The target is a PRD domain-containing protein from Tetragenococcus halophilus.

Target sequence: MKFQKKINNSVAWVINEENEKVIAMGKGISYGRQTGEDISREEIERIFTPEMQQKETNVLYQAIENISDDVLLLTEEISEQASKTLNIEGFDDSHYLALADHLNYALKRSSQDILDYPENLRWEVKKLYPQENEVAIDALYTIEKKTGIRLPKSEQTFLTYHFVNAQYDARANIHSSQLAGNAY

Starting minibinder sequence: SRAEEYLEAAKDRLRKAIEKRPNIIGAIYYAILMLLQLLDRFLDEEELREVFDELVEIFKEHLERIGVDPEEIEELVDSLEKNFENILRFR

Backbone model:
Amino acid sequence: MKFQKKINNSVAWVINEENEKVIAMGKGISYGRQTGEDISREEIERIFTPEMQQKETNVLYQAIENISDDVLLLTEEISEQASKTLNIEGFDDSHYLALADHLNYALKRSSQDILDYPENLRWEVKKLYPQENEVAIDALYTIEKKTGIRLPKSEQTFLTYHFVNAQYDARANIHSSQLAGNAY
Amino acid sequence: SRAEEYLEAAKDRLRKAIEKRPNIIGAIYYAILMLLQLLDRFLDEEELREVFDELVEIFKEHLERIGVDPEEIEELVDSLEKNFENILRFR
Repeated sequence: MKFQKKINNSVAWVINEENEKVIAMGKGISYGRQTGEDISREEIERIFTPEMQQKETNVLYQAIENISDDVLLLTEEISEQASKTLNIEGFDDSHYLALADHLNYALKRSSQDILDYPENLRWEVKKLYPQENEVAIDALYTIEKKTGIRLPKSEQTFLTYHFVNAQYDARANIHSSQLAGNAY
Repeated sequence: SRAEEYLEAAKDRLRKAIEKRPNIIGAIYYAILMLLQLLDRFLDEEELREVFDELVEIFKEHLERIGVDPEEIEELVDSLEKNFENILRFR
């Protein structure tokens, strides 16, 4: 892959082997690099493909510039933990970036519990989504360990519903991707 | 305009979330909150309020369609309004 433009120290626009402009993420990949310089696949933790996404997802790619690279790397760790517990291969770009944007938002406001969930929704996550709720609890622990910030309890409910949404789409996408691959 | 593009993208994303999981009210509620937090970085207060009003209307219409009690719809909307006012207060 060829480095094109820095977004932050760990995120950059690159040109892939198919001459497509994509976003690559990996710890320190932009540091000291110039346009046209090679980036090895071993340095890359995740690739975002904005031109292959639907119109409604484009706003999430525009948010990347406003998300610190520390939060993006933290999101990768949390997503890997969640994928193992939920027994999925990973999350698509839109759910990954939605999580990253939310964490960036929540960490800036960490002293305020500005999200309120009605009691029946808080009760629902514990009863109907215990695995996703466990993932949310583990994510909050990882966030505190890495940042020193304990997010408000309302974040548990928010993250639980995030993972409810994200895992259903991940499972559906696996089936669709397999059918497309079989056509060739 | 760019603000109109964001509004339409938010509405489309909410409609897709509803289409995929029409009976998981908490997941739809989450999608509204996520969209408001996301667009807060790109929109001024008036533009974001228009987004809020339109997303809430889509939500209310859906809750009515699936037969949610009017009192419960009011509680969900009031909670969203409280969250929205907190977003505006801490901009």

All structures and outcomes described here are computed predictions, not laboratory measurements.

The first variant changes binder Lys82 to Arg, in helix 4, where the lysine only grazes target Asp116. Predicted affinity is essentially unchanged, so the starting sequence remains the working design. The arginine forms a salt bridge with Asp116, but an ion pair may gain little if water already solvates both charges well.

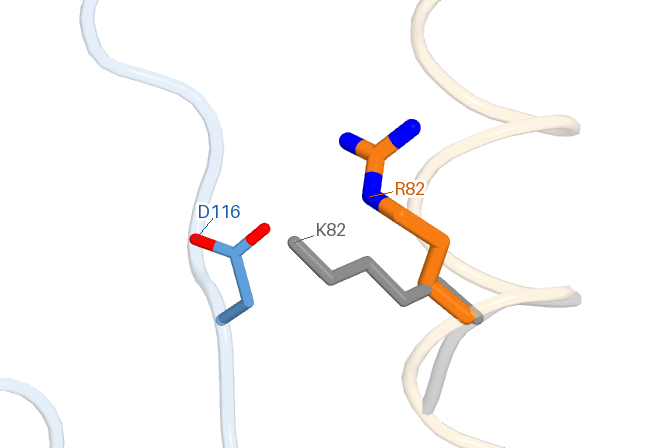
Lys82 to Arg beside target Asp116, with the old side chain in gray, the new one in orange and target residues in blue. Each close-up shows one of several predicted models, with close polar atoms joined by dashes; a bond that most other predictions lack is treated as absent in the text.

In helix 2, binder Gln37 donates or accepts a hydrogen bond with target His102 and rests against Tyr105. Changing Gln37 to Tyr is expected to reduce affinity, and the glutamine stays. The new ring touches target His102, Tyr105, Leu115 and Phe158, but the hydrogen bond is gone, as is the salt bridge from binder Lys16 to target Glu56. Broader contact apparently fails to make up for the lost polar pairing.

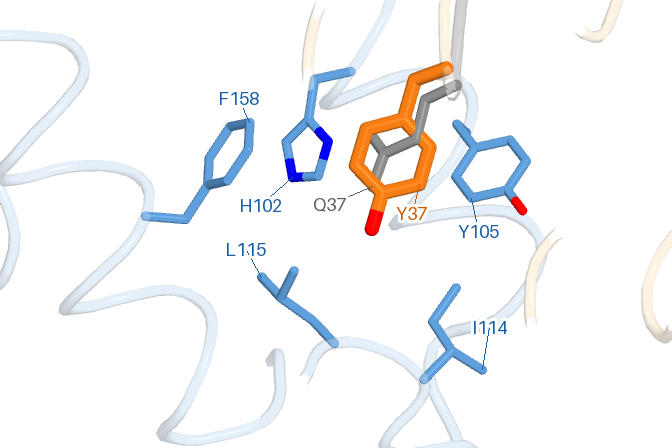
Gln37 to Tyr among target His102, Tyr105, Ile114, Leu115 and Phe158.

The next variant combines binder Ile24 to Met, in the loop before helix 2, with Ala27 to Pro, within that helix. Ile24 lies against target Tyr129, while Ala27 sits at the fringe of Tyr161 and Asn165. The modelled interaction holds steady, and neither substitution is kept. Met24 adds contact with target Tyr168, and Pro27 meets Tyr161 while its backbone hydrogen-bonds to Asn165. Binder Tyr29 and Ser79, however, lose their hydrogen bonds to the backbone of target Asp116, so gains and losses may cancel.

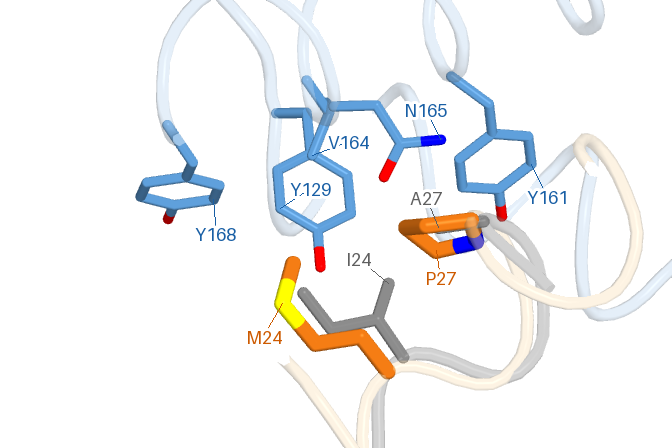
Ile24 to Met and Ala27 to Pro near target Tyr129, Tyr161, Val164, Asn165 and Tyr168.

Binder Gln37 to Leu revisits the side chain that pairs with target His102 and leans on Tyr105. The modelled interaction gets weaker, and the substitution is dropped. Leucine touches target Tyr105 and Phe158 but cannot hydrogen-bond to His102. Since a large aromatic and a smaller aliphatic residue both give up that bond and both fare worse, the glutamine's amide is probably what suits this site.

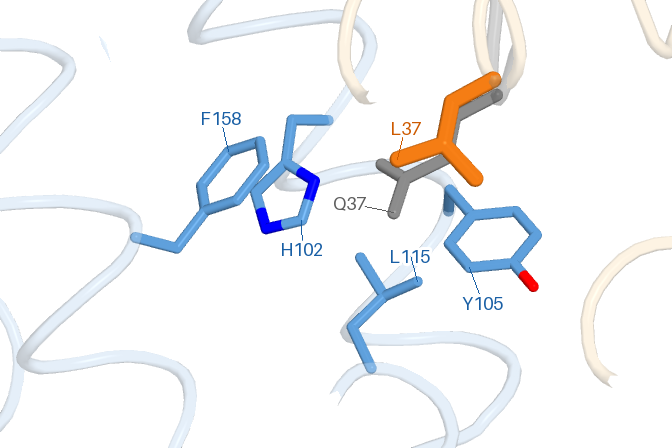
Gln37 to Leu with target His102, Tyr105, Leu115 and Phe158.

Binder Ile24 to Met is now made alone, replacing the loop residue that contacts target Tyr129. No appreciable change in affinity is predicted, and Ile24 remains. Methionine again spans target Tyr129 and Tyr168, while binder Glu72 loses a hydrogen bond to target Asn120. This aromatic patch seems to accept either hydrophobic side chain without rewarding the longer reach.

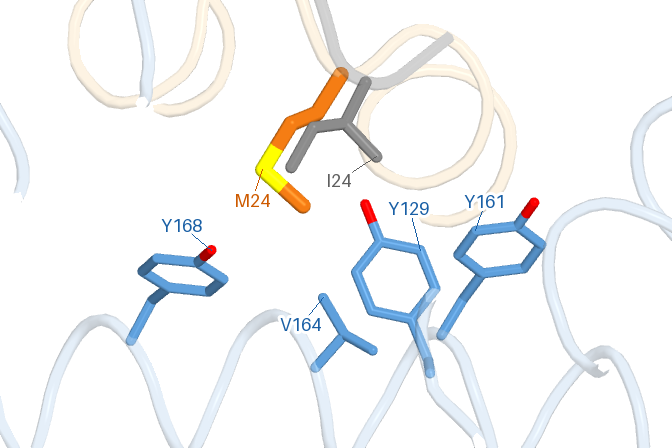
Ile24 to Met near target Tyr129, Tyr161, Val164 and Tyr168.

Another variant pairs binder Lys16 to Gln, in helix 1, with Leu39 to Val, in helix 2. Lys16 lies along target Glu56 and forms a salt bridge with it, whereas Leu39 just brushes Val59. Expected affinity stays level, and the working design keeps both original residues. Gln16 hydrogen-bonds to Glu56, Val39 has no persistent partner on the target, and a salt bridge appears between binder Lys82 and target Asp116. A neutral polar partner may be enough for Glu56 at this position.

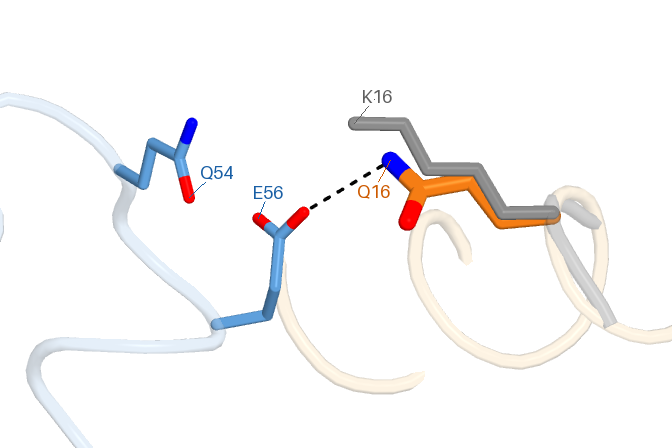
Lys16 to Gln beside target Gln54 and Glu56.

Binder Ala9 to Ile and Glu72 to Trp enlarge side chains in helices 1 and 4. The alanine touches target Glu56, and the glutamate hydrogen-bonds to Asn120. The modelled interaction is about as strong as before, so neither is adopted. Ile9 reaches target Lys55, Glu56 and Val59, while Trp72 lies over Asn120 and Leu121 without the hydrogen bond. The added surfaces are partly polar, which may limit the benefit of covering them with hydrophobic groups.

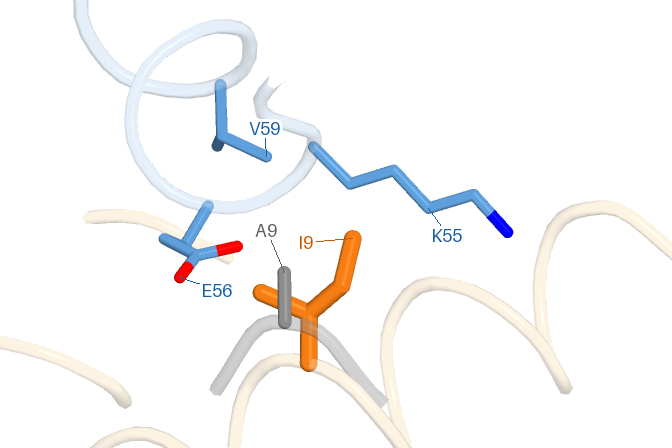
Ala9 to Ile near target Lys55, Glu56 and Val59.

In helix 2, binder Tyr30 contacts target Phe158, Tyr161, His162 and Asn165 and hydrogen-bonds to His162. Changing Tyr30 to Asn is expected to enhance affinity, and this variant becomes the working design. Asn30 stays against Phe158 and Tyr161 and hydrogen-bonds to target Tyr117 and the backbone of Phe158. Nearby, the backbone of binder Ala27 gains a hydrogen bond to target Asn165, although those from binder Tyr29 to target Asp116 and binder Glu72 to target Asn120 are lost. The compact amide probably fits better than the ring, satisfying polar groups within an otherwise aromatic site.

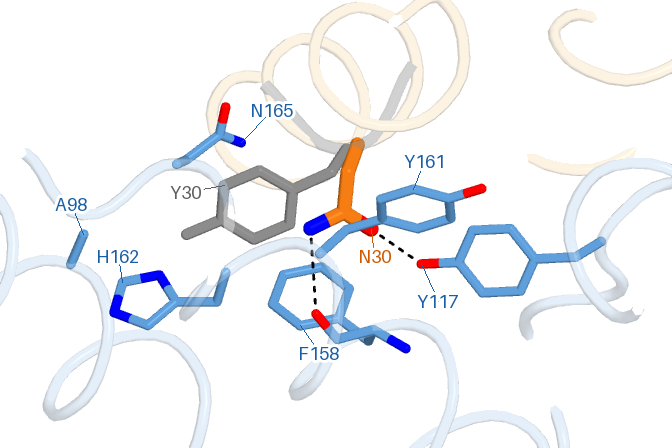
Tyr30 to Asn among target Ala98, Tyr117, Phe158, Tyr161, His162 and Asn165.

With Asn30 in place, binder Phe42 to Tyr adds a hydroxyl to a helix 2 ring that covers target Val59, Gln62 and Ala63. Predicted affinity hardly moves, and Phe42 is retained. The tyrosine keeps the Val59 contact and hydrogen-bonds to target Asn66, but no longer rests on Gln62 or Ala63. This looks like an even exchange of packing for a polar bond.

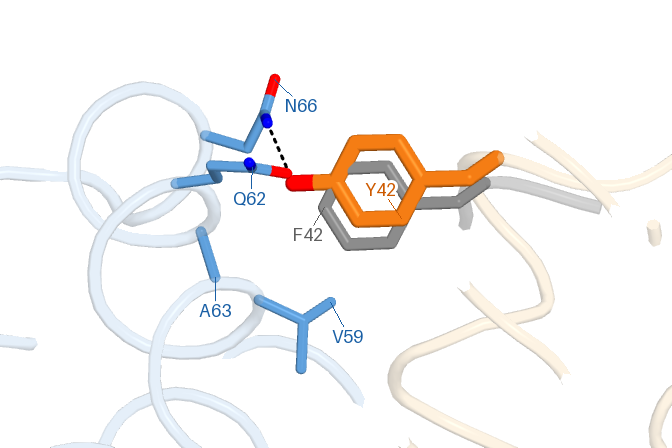
Phe42 to Tyr with target Val59, Gln62, Ala63 and Asn66.

The following variant makes two helix 2 side chains smaller, through binder Met34 to Thr and Phe42 to Ile. Met34 contacts target Ala98 and Phe158, and Phe42 spans Val59, Gln62 and Ala63. The modelled interaction is little altered, and the working design stands. Thr34 only skims the methionine's partners, and Ile42 keeps just Val59. Binder Leu33 and Leu38 pick up contacts with target Phe158 and Ala98, respectively, so neighbours may compensate for the lost bulk.

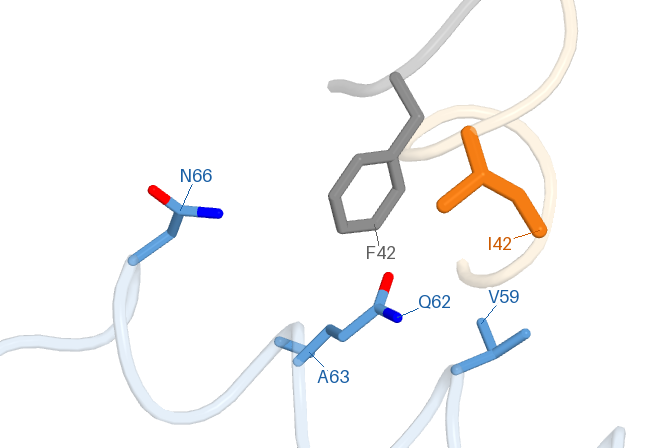
Phe42 to Ile with target Val59, Gln62, Ala63 and Asn66.

Binder Arg13 to Met, in helix 1, is next combined with Leu76 to Tyr, in helix 4. In the working design, Arg13 lies against target Glu56 and hydrogen-bonds to Thr57 and Ser94, while Leu76 makes only glancing contact with Pro118 and Leu121. The modelled interaction gets stronger, and both substitutions enter the working design. Met13 gives up the hydrogen bonds but keeps Glu56 and reaches the hydrophobic target Leu60. Tyr76 settles against Pro118 and Leu121 and hydrogen-bonds to target Asn120, and binder Tyr29 and Ser79 regain hydrogen bonds to target Asp116. Better coverage of nonpolar surface is a plausible explanation at both sites, but neither substitution is tested alone, so the credit belongs to the pair.

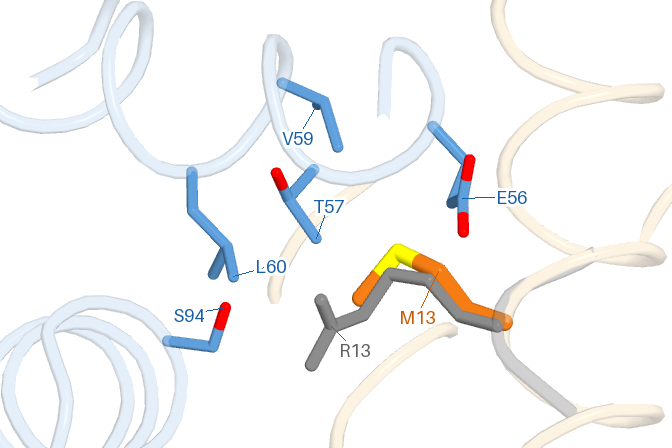
Arg13 to Met near target Glu56, Thr57, Val59, Leu60 and Ser94.

Binder Glu72 to Gln removes a charge from a helix 4 residue that now has only slight contact with target Asn120. Affinity is expected to stay much the same, and Glu72 is left in place. The glutamine is just as loosely engaged with Asn120. Together with the earlier tryptophan variant, this suggests that position 72 contributes little to the interface.

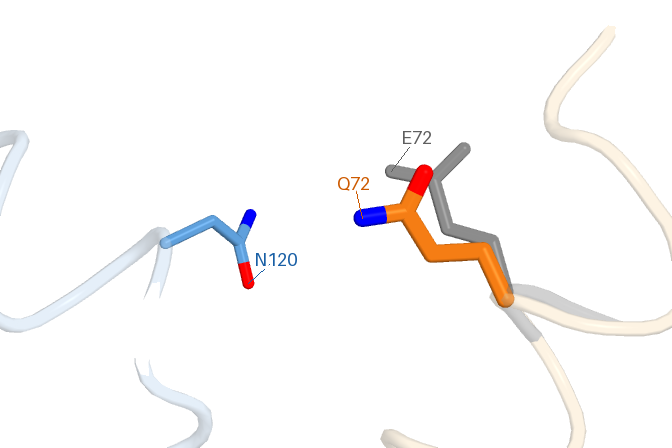
Glu72 to Gln beside target Asn120.

Binder Arg41 to Glu reverses a charge in helix 2, where the arginine lies against target Ala63 and Asn66 and forms a salt bridge with Asp101. The modelled interaction shows no clear change, and the arginine is kept. Glu41 hydrogen-bonds to Asn66 but places a negative charge near Asp101. The contacts do not readily explain why this is tolerated.

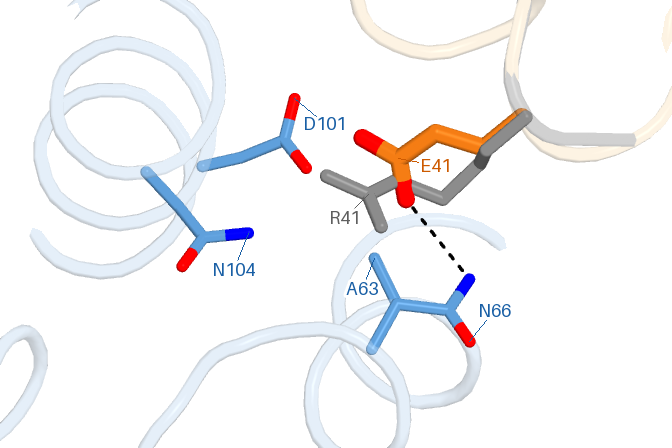
Arg41 to Glu with target Ala63, Asn66, Asp101 and Asn104.

Binder Leu33 to Ile reshapes a helix 2 side chain that rests against target Tyr117. The substitution is predicted to be neutral for affinity and is not carried forward. Isoleucine keeps Tyr117 and adds target Phe158, while binder Ile24 loses contact with target Tyr129. The two isomers probably cover this aromatic surface about equally well.

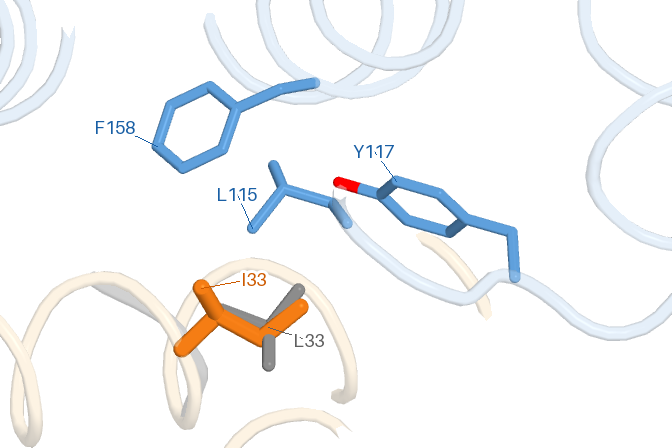
Leu33 to Ile near target Leu115, Tyr117 and Phe158.

Near the end of helix 4, binder Phe90 lies against target Arg109 and Gln112. Changing Phe90 to Ser leaves expected affinity about where it was, so the working design is unaltered. The serine hydrogen-bonds to Arg109 in place of the ring's contacts. Both target residues are polar and flexible, which may be why either chemistry serves.

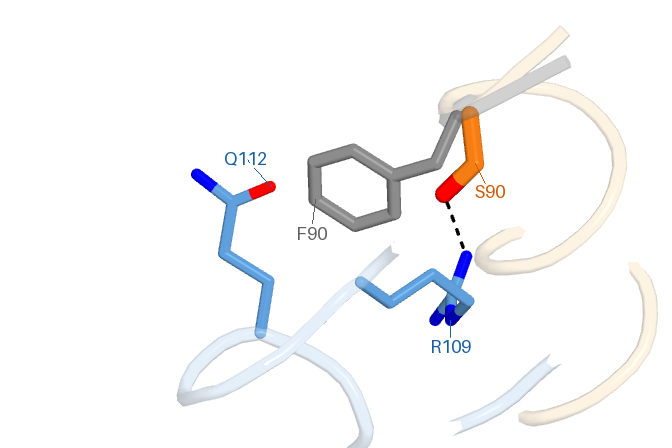
Phe90 to Ser beside target Arg109 and Gln112.

Binder Gly26 to Ile and Phe42 to Asp alter opposite ends of helix 2. The glycine makes marginal contact with target Leu121, Glu124 and Tyr161, and the phenylalanine covers Val59, Gln62 and Ala63. The modelled interaction gets much weaker, and the variant is discarded. Ile26 presses against target Tyr117, Leu121, Val125 and Tyr161, while Asp42 makes no lasting contact with the target. Binder Met13 also loses target Leu60, and binder Ile24 shifts from target Tyr129 to Tyr161. Added bulk at position 26 may displace the helix, and a carboxylate at 42 is a poor match for Val59, which Phe, Tyr and Ile all reach. Either or both could be responsible.

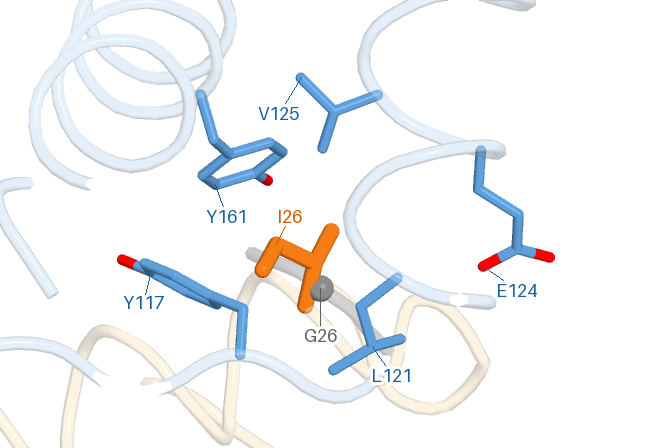
Gly26 to Ile among target Tyr117, Leu121, Glu124, Val125 and Tyr161.

The best design overall carries Arg13 to Met, Tyr30 to Asn and Leu76 to Tyr. Its interface is predicted with confidence, and its modelled interaction is much stronger than that of the starting design.

Final sequence: SRAEEYLEAAKDMLRKAIEKRPNIIGAIYNAILMLLQLLDRFLDEEELREVFDELVEIFKEHLERIGVDPEEIEEYVDSLEKNFENILRFR

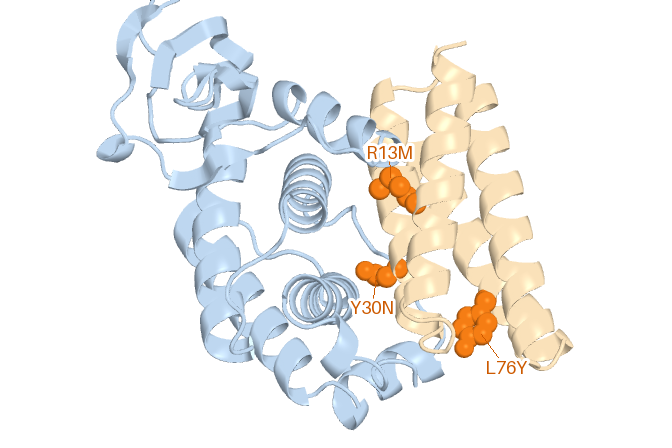
The final complex, with the target in pale blue, the binder in pale orange and the side chains that differ from the start as orange spheres.

The predictions favor a binder whose helix 2 places well-fitted polar groups among the target's aromatic residues. The clearest preferences are a compact amide at binder position 30, bonding to target Tyr117 and the backbone of Phe158, and glutamine at 37, paired with target His102. On either side, they favor the combination of a flexible hydrophobic residue at 13, reaching target Leu60, and tyrosine at 76, covering target Pro118 and Leu121 while bonding to Asn120. Binder Tyr6, Leu38 and Phe42 surround target Val59, and binder Tyr29, Ser79 and Asn83 hydrogen-bond to target Asp116, though among these only position 42 is varied.

Binder positions 16, 24, 33, 41, 72, 82 and 90 appear tolerant of the substitutions tried, and extra contacts alone do not reliably raise predicted affinity. The predictions argue against trading the hydrogen bond at 37 for hydrophobic bulk, and against combining a large residue at 26 with an acidic one at 42. They favor keeping the small Gly26 and a largely nonpolar side chain at 42, facing target Val59.